A tyrosine on a strand of the ketosteroid isomerase-like protein from Micrococcales stands out in this binding site, since three framework residues of the starting nanobody (VHH) gather around it. The structures and binding effects described here are model predictions, and experiments might show something different.

Target sequence: MSADLTATTLRYYAMVDAGDVDGVIDWFAPEATYWRPGYPPMVGREALREFYGGERVIEYGAHTVEDLLVDGDRVAVRGRFEGELKDGSTARLGFADFLRYDGDGRVVERRSYFDTPAV

Starting nanobody, numbered sequentially along the chain: QVQLVESGGGLVQAGGSLRLSCAASGSISELNFRGWYRQAPGKQRELVATINSKGSTNYADSVKGRFTISRDNAKNTVYLQMNSLKPEDTAVYYCRHIDYYYGGTDNYWGQGTQVTVSS

A model of the two together, with the target as the first chain:
Amino acid sequence: MSADLTATTLRYYAMVDAGDVDGVIDWFAPEATYWRPGYPPMVGREALREFYGGERVIEYGAHTVEDLLVDGDRVAVRGRFEGELKDGSTARLGFADFLRYDGDGRVVERRSYFDTPAV
Amino acid sequence: QVQLVESGGGLVQAGGSLRLSCAASGSISELNFRGWYRQAPGKQRELVATINSKGSTNYADSVKGRFTISRDNAKNTVYLQMNSLKPEDTAVYYCRHIDYYYGGTDNYWGQGTQVTVSS
């Protein structure tokens, strides 16, 4: 179970890039909290669905995971994102994600950081 | 390296059908998706449909029930069956393939194929 947290984390980035909102929401635990720069904390699947289903400013893009570290139920990710925003501008930025998983392989806490003010 | 070959576009009357094909050559990862995106004149490129390596699909709301994405793993080819076409479906359609792996992501776009739906 814990040996697959690398794969589970990579699958999240693939799902969000593919527009699979249902799969993305299933990746979060029902009571999960997501801290994303520029937003108040998003608590629970309803807030997350509102974000991924509409409020997210990205029209399409691709995440690249450059480094991923697993320690127990925690995963740290460093990567890059390239995409187009809903306003038509291009975004290129580095990101970090810090994740804590529950025993069912769902994220209970996610905290994102960006290397530039953008998205 | 992956190369994408698109085919199947053209001119069709409203209510008609077209089938787009996107064949990939080269080595692909276990974690991937392929999809179709479209760009109408003066509009931003938007997601139409995606399918992952296990056959799970996602559709834009505007095409649900009319378009079907499928894949033939033996031919490494993804199809978009477009039924009940409307003039607002007129766009250049792009195949996109993304491979995900630890340390990298390979994002490929096709050259695009024109679909024109006359009223």

That tyrosine, target Y60, meets binder Y37, R45 and W109. CDR1 and CDR2 cover the target helix carrying L10, R11, A14, D17 and A18. CDR3 reaches the same helix through Y100 and hydrogen-bonds to the target strand backbone at G61, H63 and V65. Each candidate is made from, and compared with, the best design so far, called the template.

## Candidate 1: L31V

L31V in CDR1 gives a better predicted binder. Leucine rests against target L10, R11 and A14, while the shorter valine keeps the first two and trades A14 for A7. Binder F33 takes up A14 and binder E30 gains a salt bridge to target R11, although binder K54 also nears that positive residue. A smaller nonpolar group may let the loop settle better on the helix. The change is carried forward.

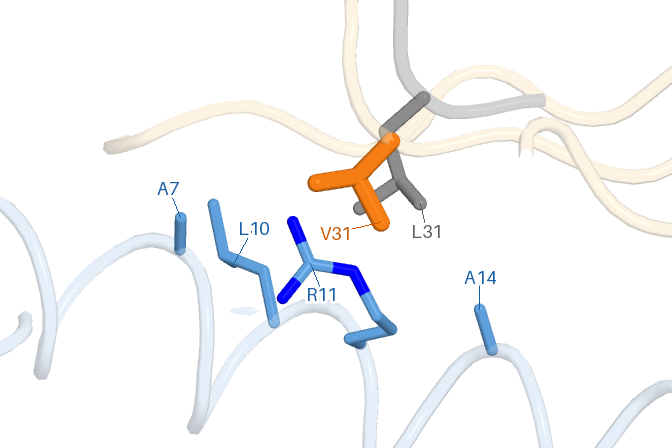
L31V is shown with the old side chain in gray, the new one in orange, and target A7, L10, R11 and A14 in blue. These views use one predicted model apiece and draw its polar contacts as dashes; some don't hold up in repeat predictions, and the text doesn't count them.

## Candidate 2: R96Y

R96Y in CDR3 is expected to reduce affinity greatly. Arginine hydrogen-bonds to the backbone of target G61, whereas the tyrosine variant has no reliable placement on the target. A rigid ring probably cannot replace the long, flexible donor.

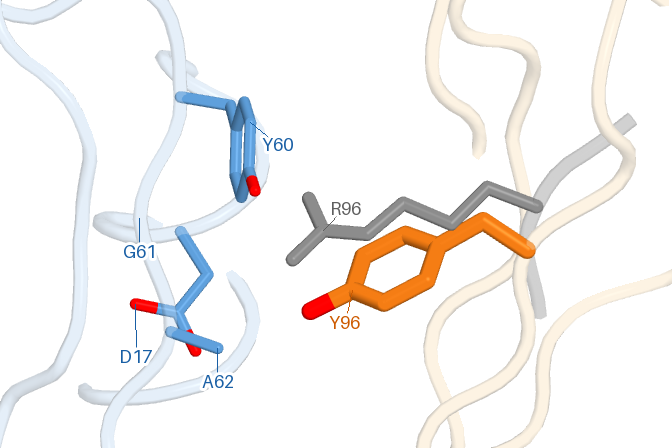
R96Y is shown with target D17, Y60, G61 and A62.

## Candidate 3: N52R

With N52R in CDR2, the nanobody is a much poorer predicted binder. Asparagine only grazes target D20. Arginine could in principle pair with that acid, but no dependable complex emerges, perhaps because it is too large for the space.

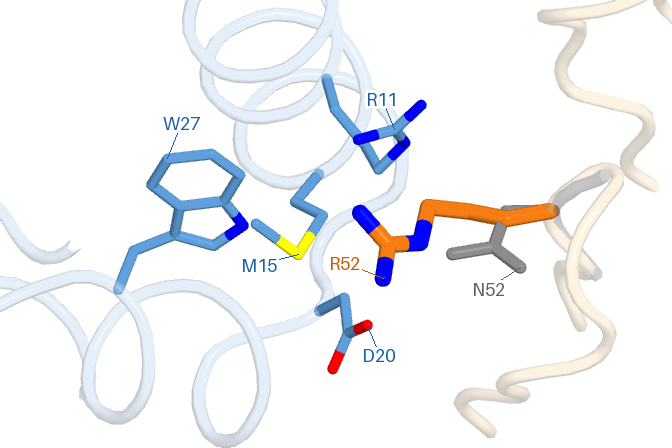
N52R is overlaid on the template's pose beside target R11, M15 and D20.

## Candidate 4: F33R and Y102V

Combining F33R in CDR1 with Y102V in CDR3 is expected to reduce affinity sharply. In the template, F33 covers target A14, D17 and A18, while Y102 hydrogen-bonds to target D67 and leans on L68. With both rings gone the binding mode is uncertain, and neither change can be blamed alone.

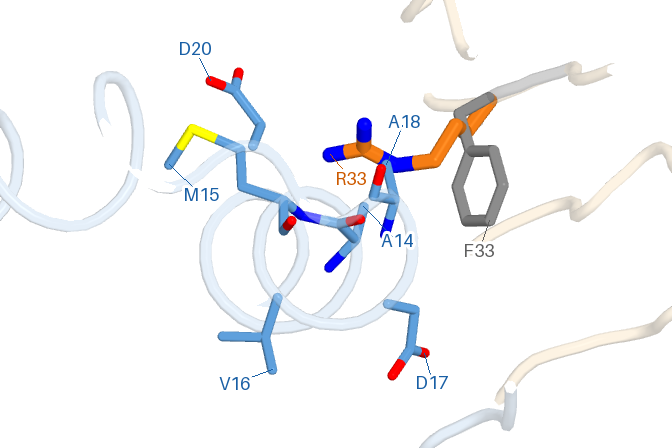
F33R is overlaid on the template's pose near target A14, D17 and A18.

## Candidate 5: S53F and G103Y

S53F in CDR2 and G103Y in CDR3 together are expected to enhance affinity. Serine has no lasting contact, but phenylalanine lies against target R11, A14 and M15, whose aliphatic portions suit an aromatic ring. Y103 gives up glycine's backbone hydrogen bond with target V65 and only brushes V65 and E66.

Elsewhere, target D20 gains a hydrogen bond from binder N52 and a salt bridge from K54, and binder L47 makes a backbone hydrogen bond to target E59. Binder E30, F33 and Q44 lose their contacts with target R11, A14 and E59, respectively. The new CDR2 contacts plausibly explain the gain, though neither change is tested alone. Both join L31V in the template.

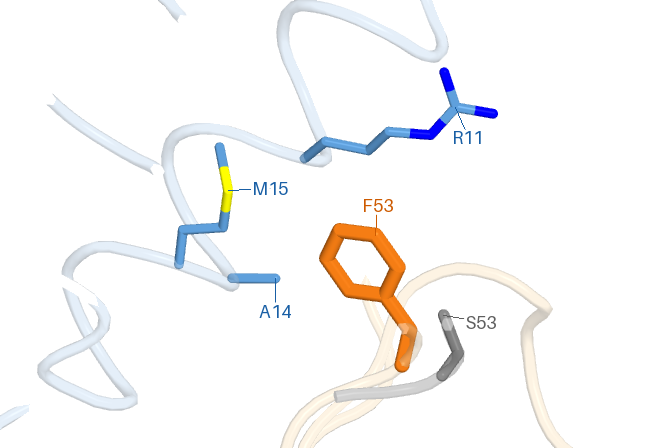
S53F is shown with target R11, A14 and M15.

## Candidate 6: T50I and Y100F

T50I in CDR2 plus Y100F in CDR3 makes a far poorer predicted binder. T50 hydrogen-bonds to the backbone of target A18, and Y100 bonds to target D17 while contacting L10, Y13 and A14. Each change removes a hydroxyl, and the variant cannot be placed reliably. Either lost bond, or both, may be responsible.

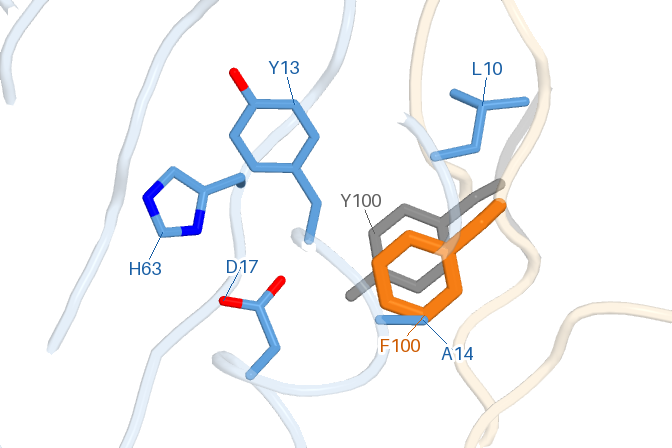
Y100F is overlaid on the template's pose among target L10, Y13, A14 and D17.

## Candidate 7: V31N

The CDR1 change V31N is expected to reduce affinity substantially. Valine touches target L10 and R11, whereas asparagine keeps only L10, and binder S56 loses its hydrogen bond to target D20. Taken with the leucine result, this suggests that the patch prefers a compact nonpolar side chain.

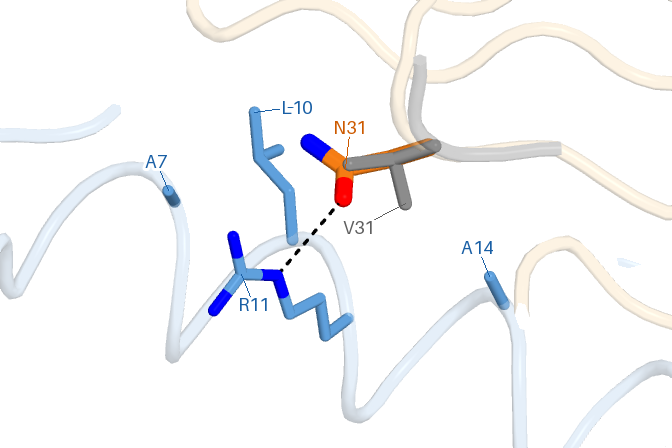
V31N is shown with target A7, L10, R11 and A14.

## Candidate 8: F33L and F53Y

The candidate carrying F33L in CDR1 and F53Y in CDR2 is a much poorer predicted binder. The original rings share the target helix, F33 at D17 and A18 and F53 at R11, A14 and M15. The variant's position is unresolved, which could reflect the lost ring, the added hydroxyl or both.

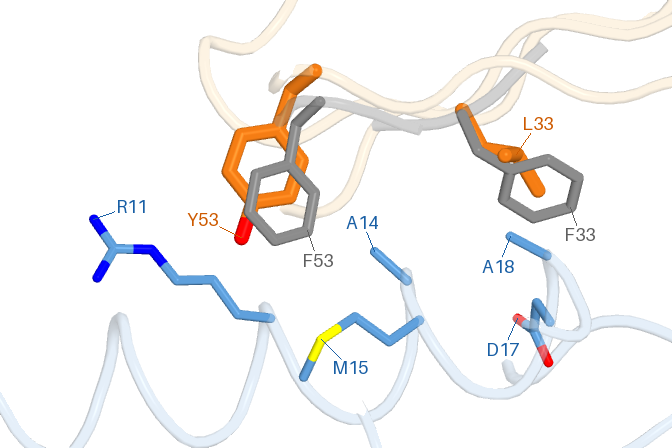
F33L and F53Y are shown with target R11, A14, M15, D17 and A18.

## Candidate 9: Y102M and G104T

Within CDR3, Y102M with G104T is expected to reduce affinity greatly. Y102 now only skims the target around L10 and L68, while G104 pairs backbone to backbone with target V65. No trustworthy arrangement is found for the variant. Threonine's branched side chain might disturb that pairing, but its effect is not isolated.

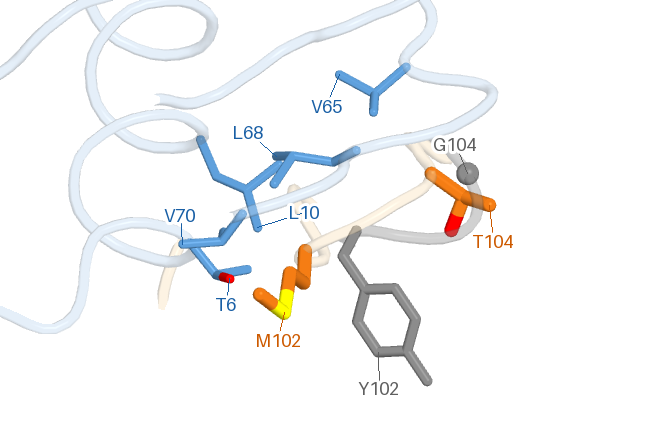
Y102M and G104T are overlaid on the template's pose near target T6, L10, V65 and L68.

## Candidate 10: T105A

T105A in CDR3 yields a far poorer predicted binder. Threonine sits against target T64 and hydrogen-bonds to the backbone of V65, while the alanine variant lacks a well-defined binding mode. A small, polar, branched residue seems to help hold CDR3 along the strand.

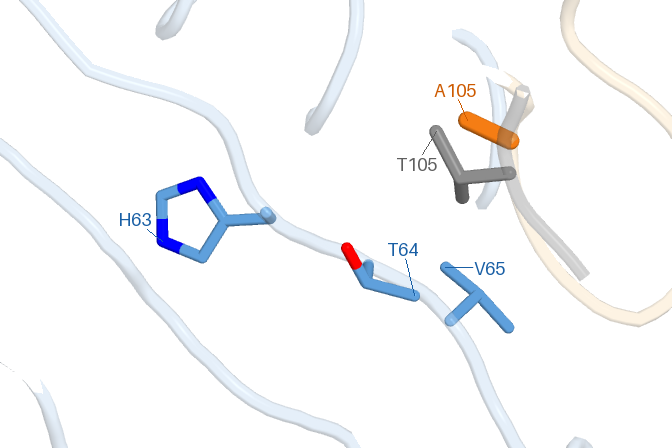
T105A is overlaid on the template's pose beside target H63, T64 and V65.

## Candidate 11: F33K and F53W

Pairing F33K in CDR1 with F53W in CDR2 is expected to reduce affinity steeply. Both phenylalanines lie on the target helix between R11 and A18, and their replacements leave the complex uncertain. Lysine brings charge to a packing position and tryptophan adds bulk, so either could be at fault.

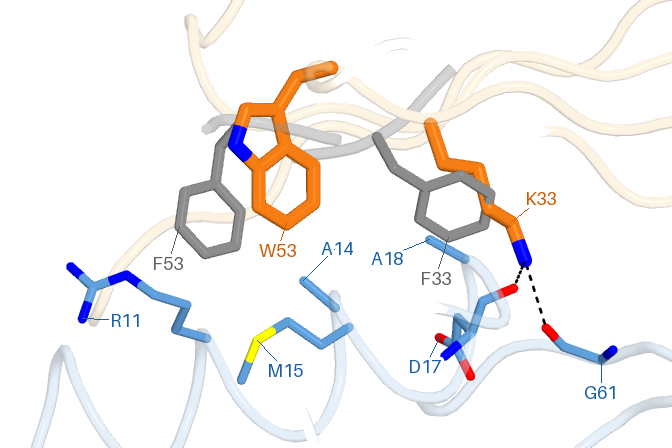
F33K and F53W are shown with target R11, A14, M15, D17 and A18.

## Candidate 12: K54R

K54R in CDR2 produces a much poorer predicted binder. Arginine, like lysine, contacts target M15 and forms a salt bridge with D20. The contacts therefore do not explain the loss.

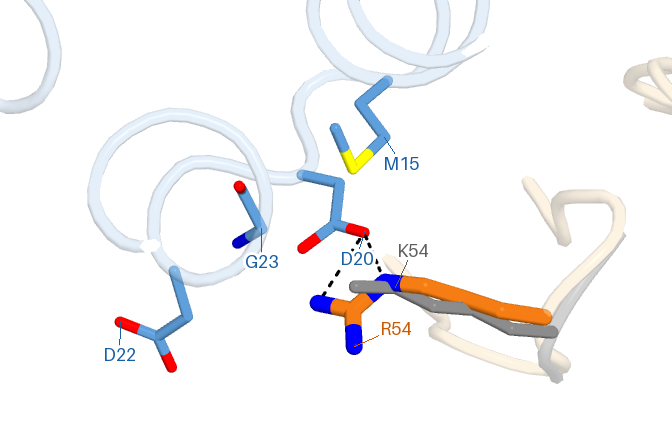
K54R is shown with target M15, D20, D22 and G23.

## Candidate 13: Y101W and N107K

Y101W and N107K, both in CDR3, are expected to reduce affinity greatly as a pair. Y101 makes only glancing contact with target L10 and V65, and N107 has no steady partner. The variant nonetheless cannot be positioned with confidence, a result these sparse contacts leave unexplained.

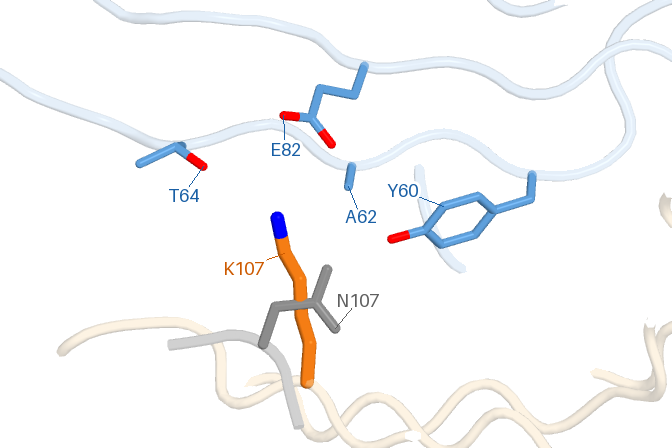
N107K is shown with target Y60, A62, T64 and E82.

## Candidate 14: K54V

With K54V in CDR2, the design is a poorer predicted binder. Valine loses lysine's contact with target M15 and its salt bridge to D20. Binder S56 also loses its bond to D20, and binder Y100 its packing against target D17. The missing charge may matter, but arginine fares worse still, so charge alone cannot account for the preference for lysine.

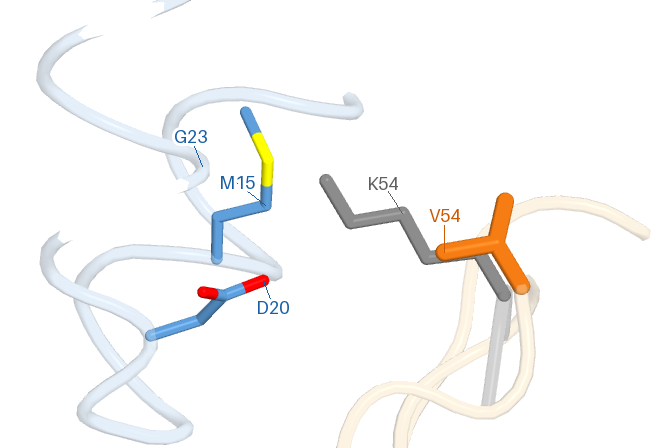
K54V is shown with target M15, D20 and G23.

## Candidate 15: T50N and Y101A

T50N in CDR2 alongside Y101A in CDR3 is expected to reduce affinity sharply. N50 preserves the packing and backbone hydrogen bond at target A18, and A101 still grazes target L10 and V65. Binder N58 exchanges its contact with target G19 for a bond to the A18 backbone. These small shifts offer no clear cause.

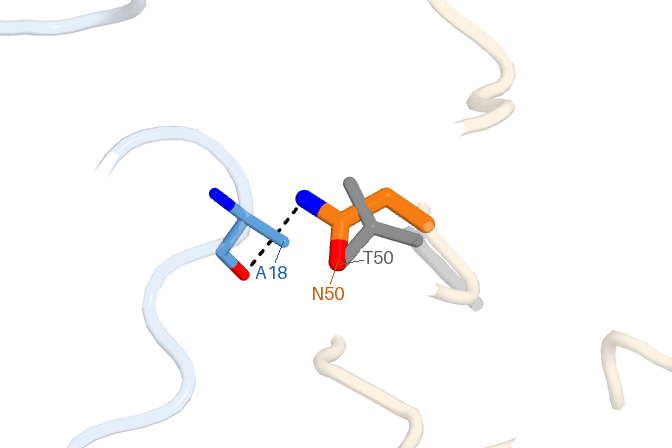
T50N is shown with target A18.

## Candidate 16: F33T

F33T in CDR1 makes the nanobody a far poorer predicted binder. Phenylalanine spans target D17 and A18, but with threonine no convincing complex is obtained. The small polar side chain probably cannot replace the ring's broad surface.

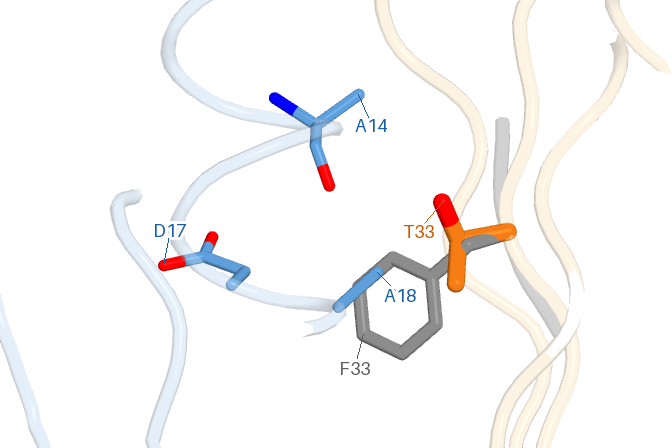
F33T is overlaid on the template's pose near target A14, D17 and A18.

## Candidate 17: N52R and N58Q

The CDR2 pair N52R and N58Q is expected to reduce affinity greatly. In this template N52 hydrogen-bonds to target D20, and N58 rests on target G19. The variant has no reliable placement, as with N52R alone on the earlier template, so the arginine may be enough to cause the loss.

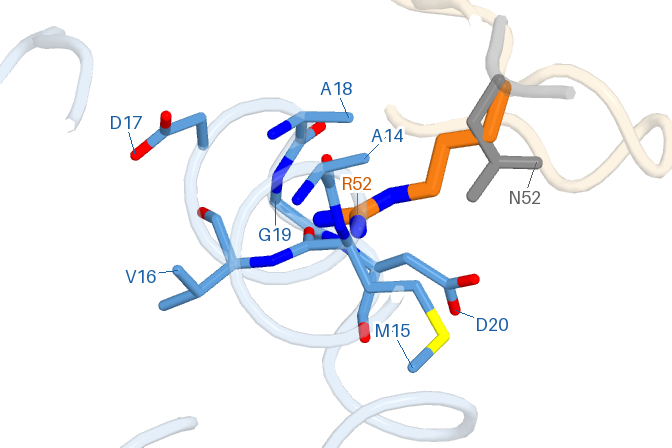
N52R is overlaid on the template's pose beside target M15, A18, G19 and D20.

## Candidate 18: F33L

On its own, F33L in CDR1 gives a much poorer predicted binder. Leucine still contacts target D17 and A18, but binder S56 loses its bond to target D20 and binder Y100 its packing on D17. Binder N58 shifts from target G19 to the A18 backbone. The ring may support neighboring contacts, which fits the losses in every candidate that replaces it.

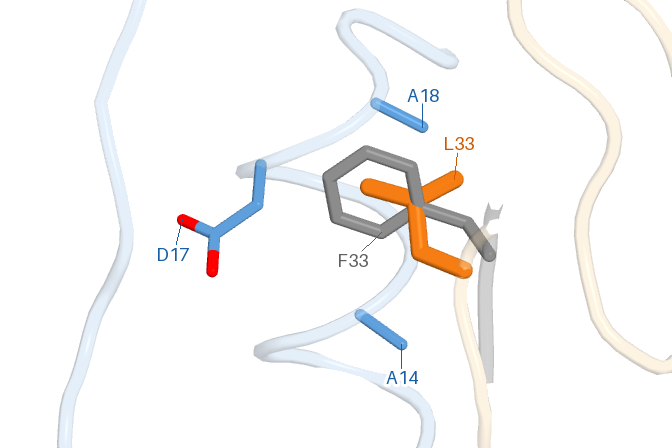
F33L is shown with target A14, D17 and A18.

## Final design and target preferences

The best design is candidate 5, carrying L31V, S53F and G103Y. It is a far better predicted binder than the starting nanobody, and its interface is modelled with confidence.

Final sequence: QVQLVESGGGLVQAGGSLRLSCAASGSISEVNFRGWYRQAPGKQRELVATINFKGSTNYADSVKGRFTISRDNAKNTVYLQMNSLKPEDTAVYYCRHIDYYYYGTDNYWGQGTQVTVSS

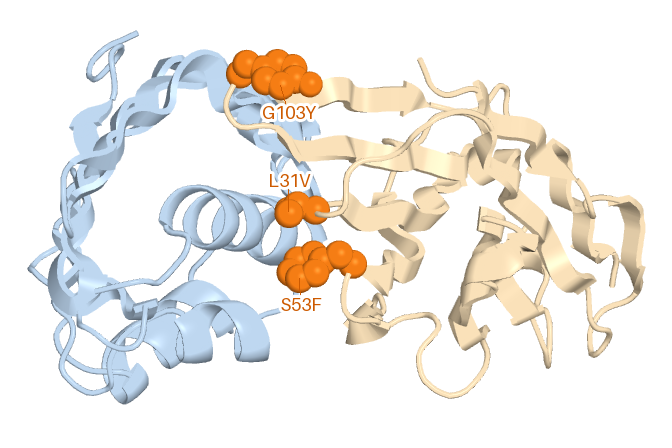
The final complex is shown with the target in pale blue, the binder in pale orange, and side chains that differ from the start as orange spheres.

Against the target helix, the predictions favor a compact nonpolar residue at binder position 31 and phenylalanine at 33. They also favor F53, T50 and Y100, although these are tested only in paired changes. Around target D20, the preferred binder residues are the small polar N52 and S56, together with lysine at 54. Along the target strand, binder R96, G104 and T105 supply hydrogen bonds to the backbone, while the unvaried framework residues Y37, R45 and W109 surround target Y60.

The predictions argue against asparagine at binder position 31, losing the ring at 33, arginine at 52 or 54, valine at 54, tyrosine at 96 and alanine at 105. Even swaps that preserve charge or nonpolar character, such as K54R and F33L, are expected to reduce affinity greatly.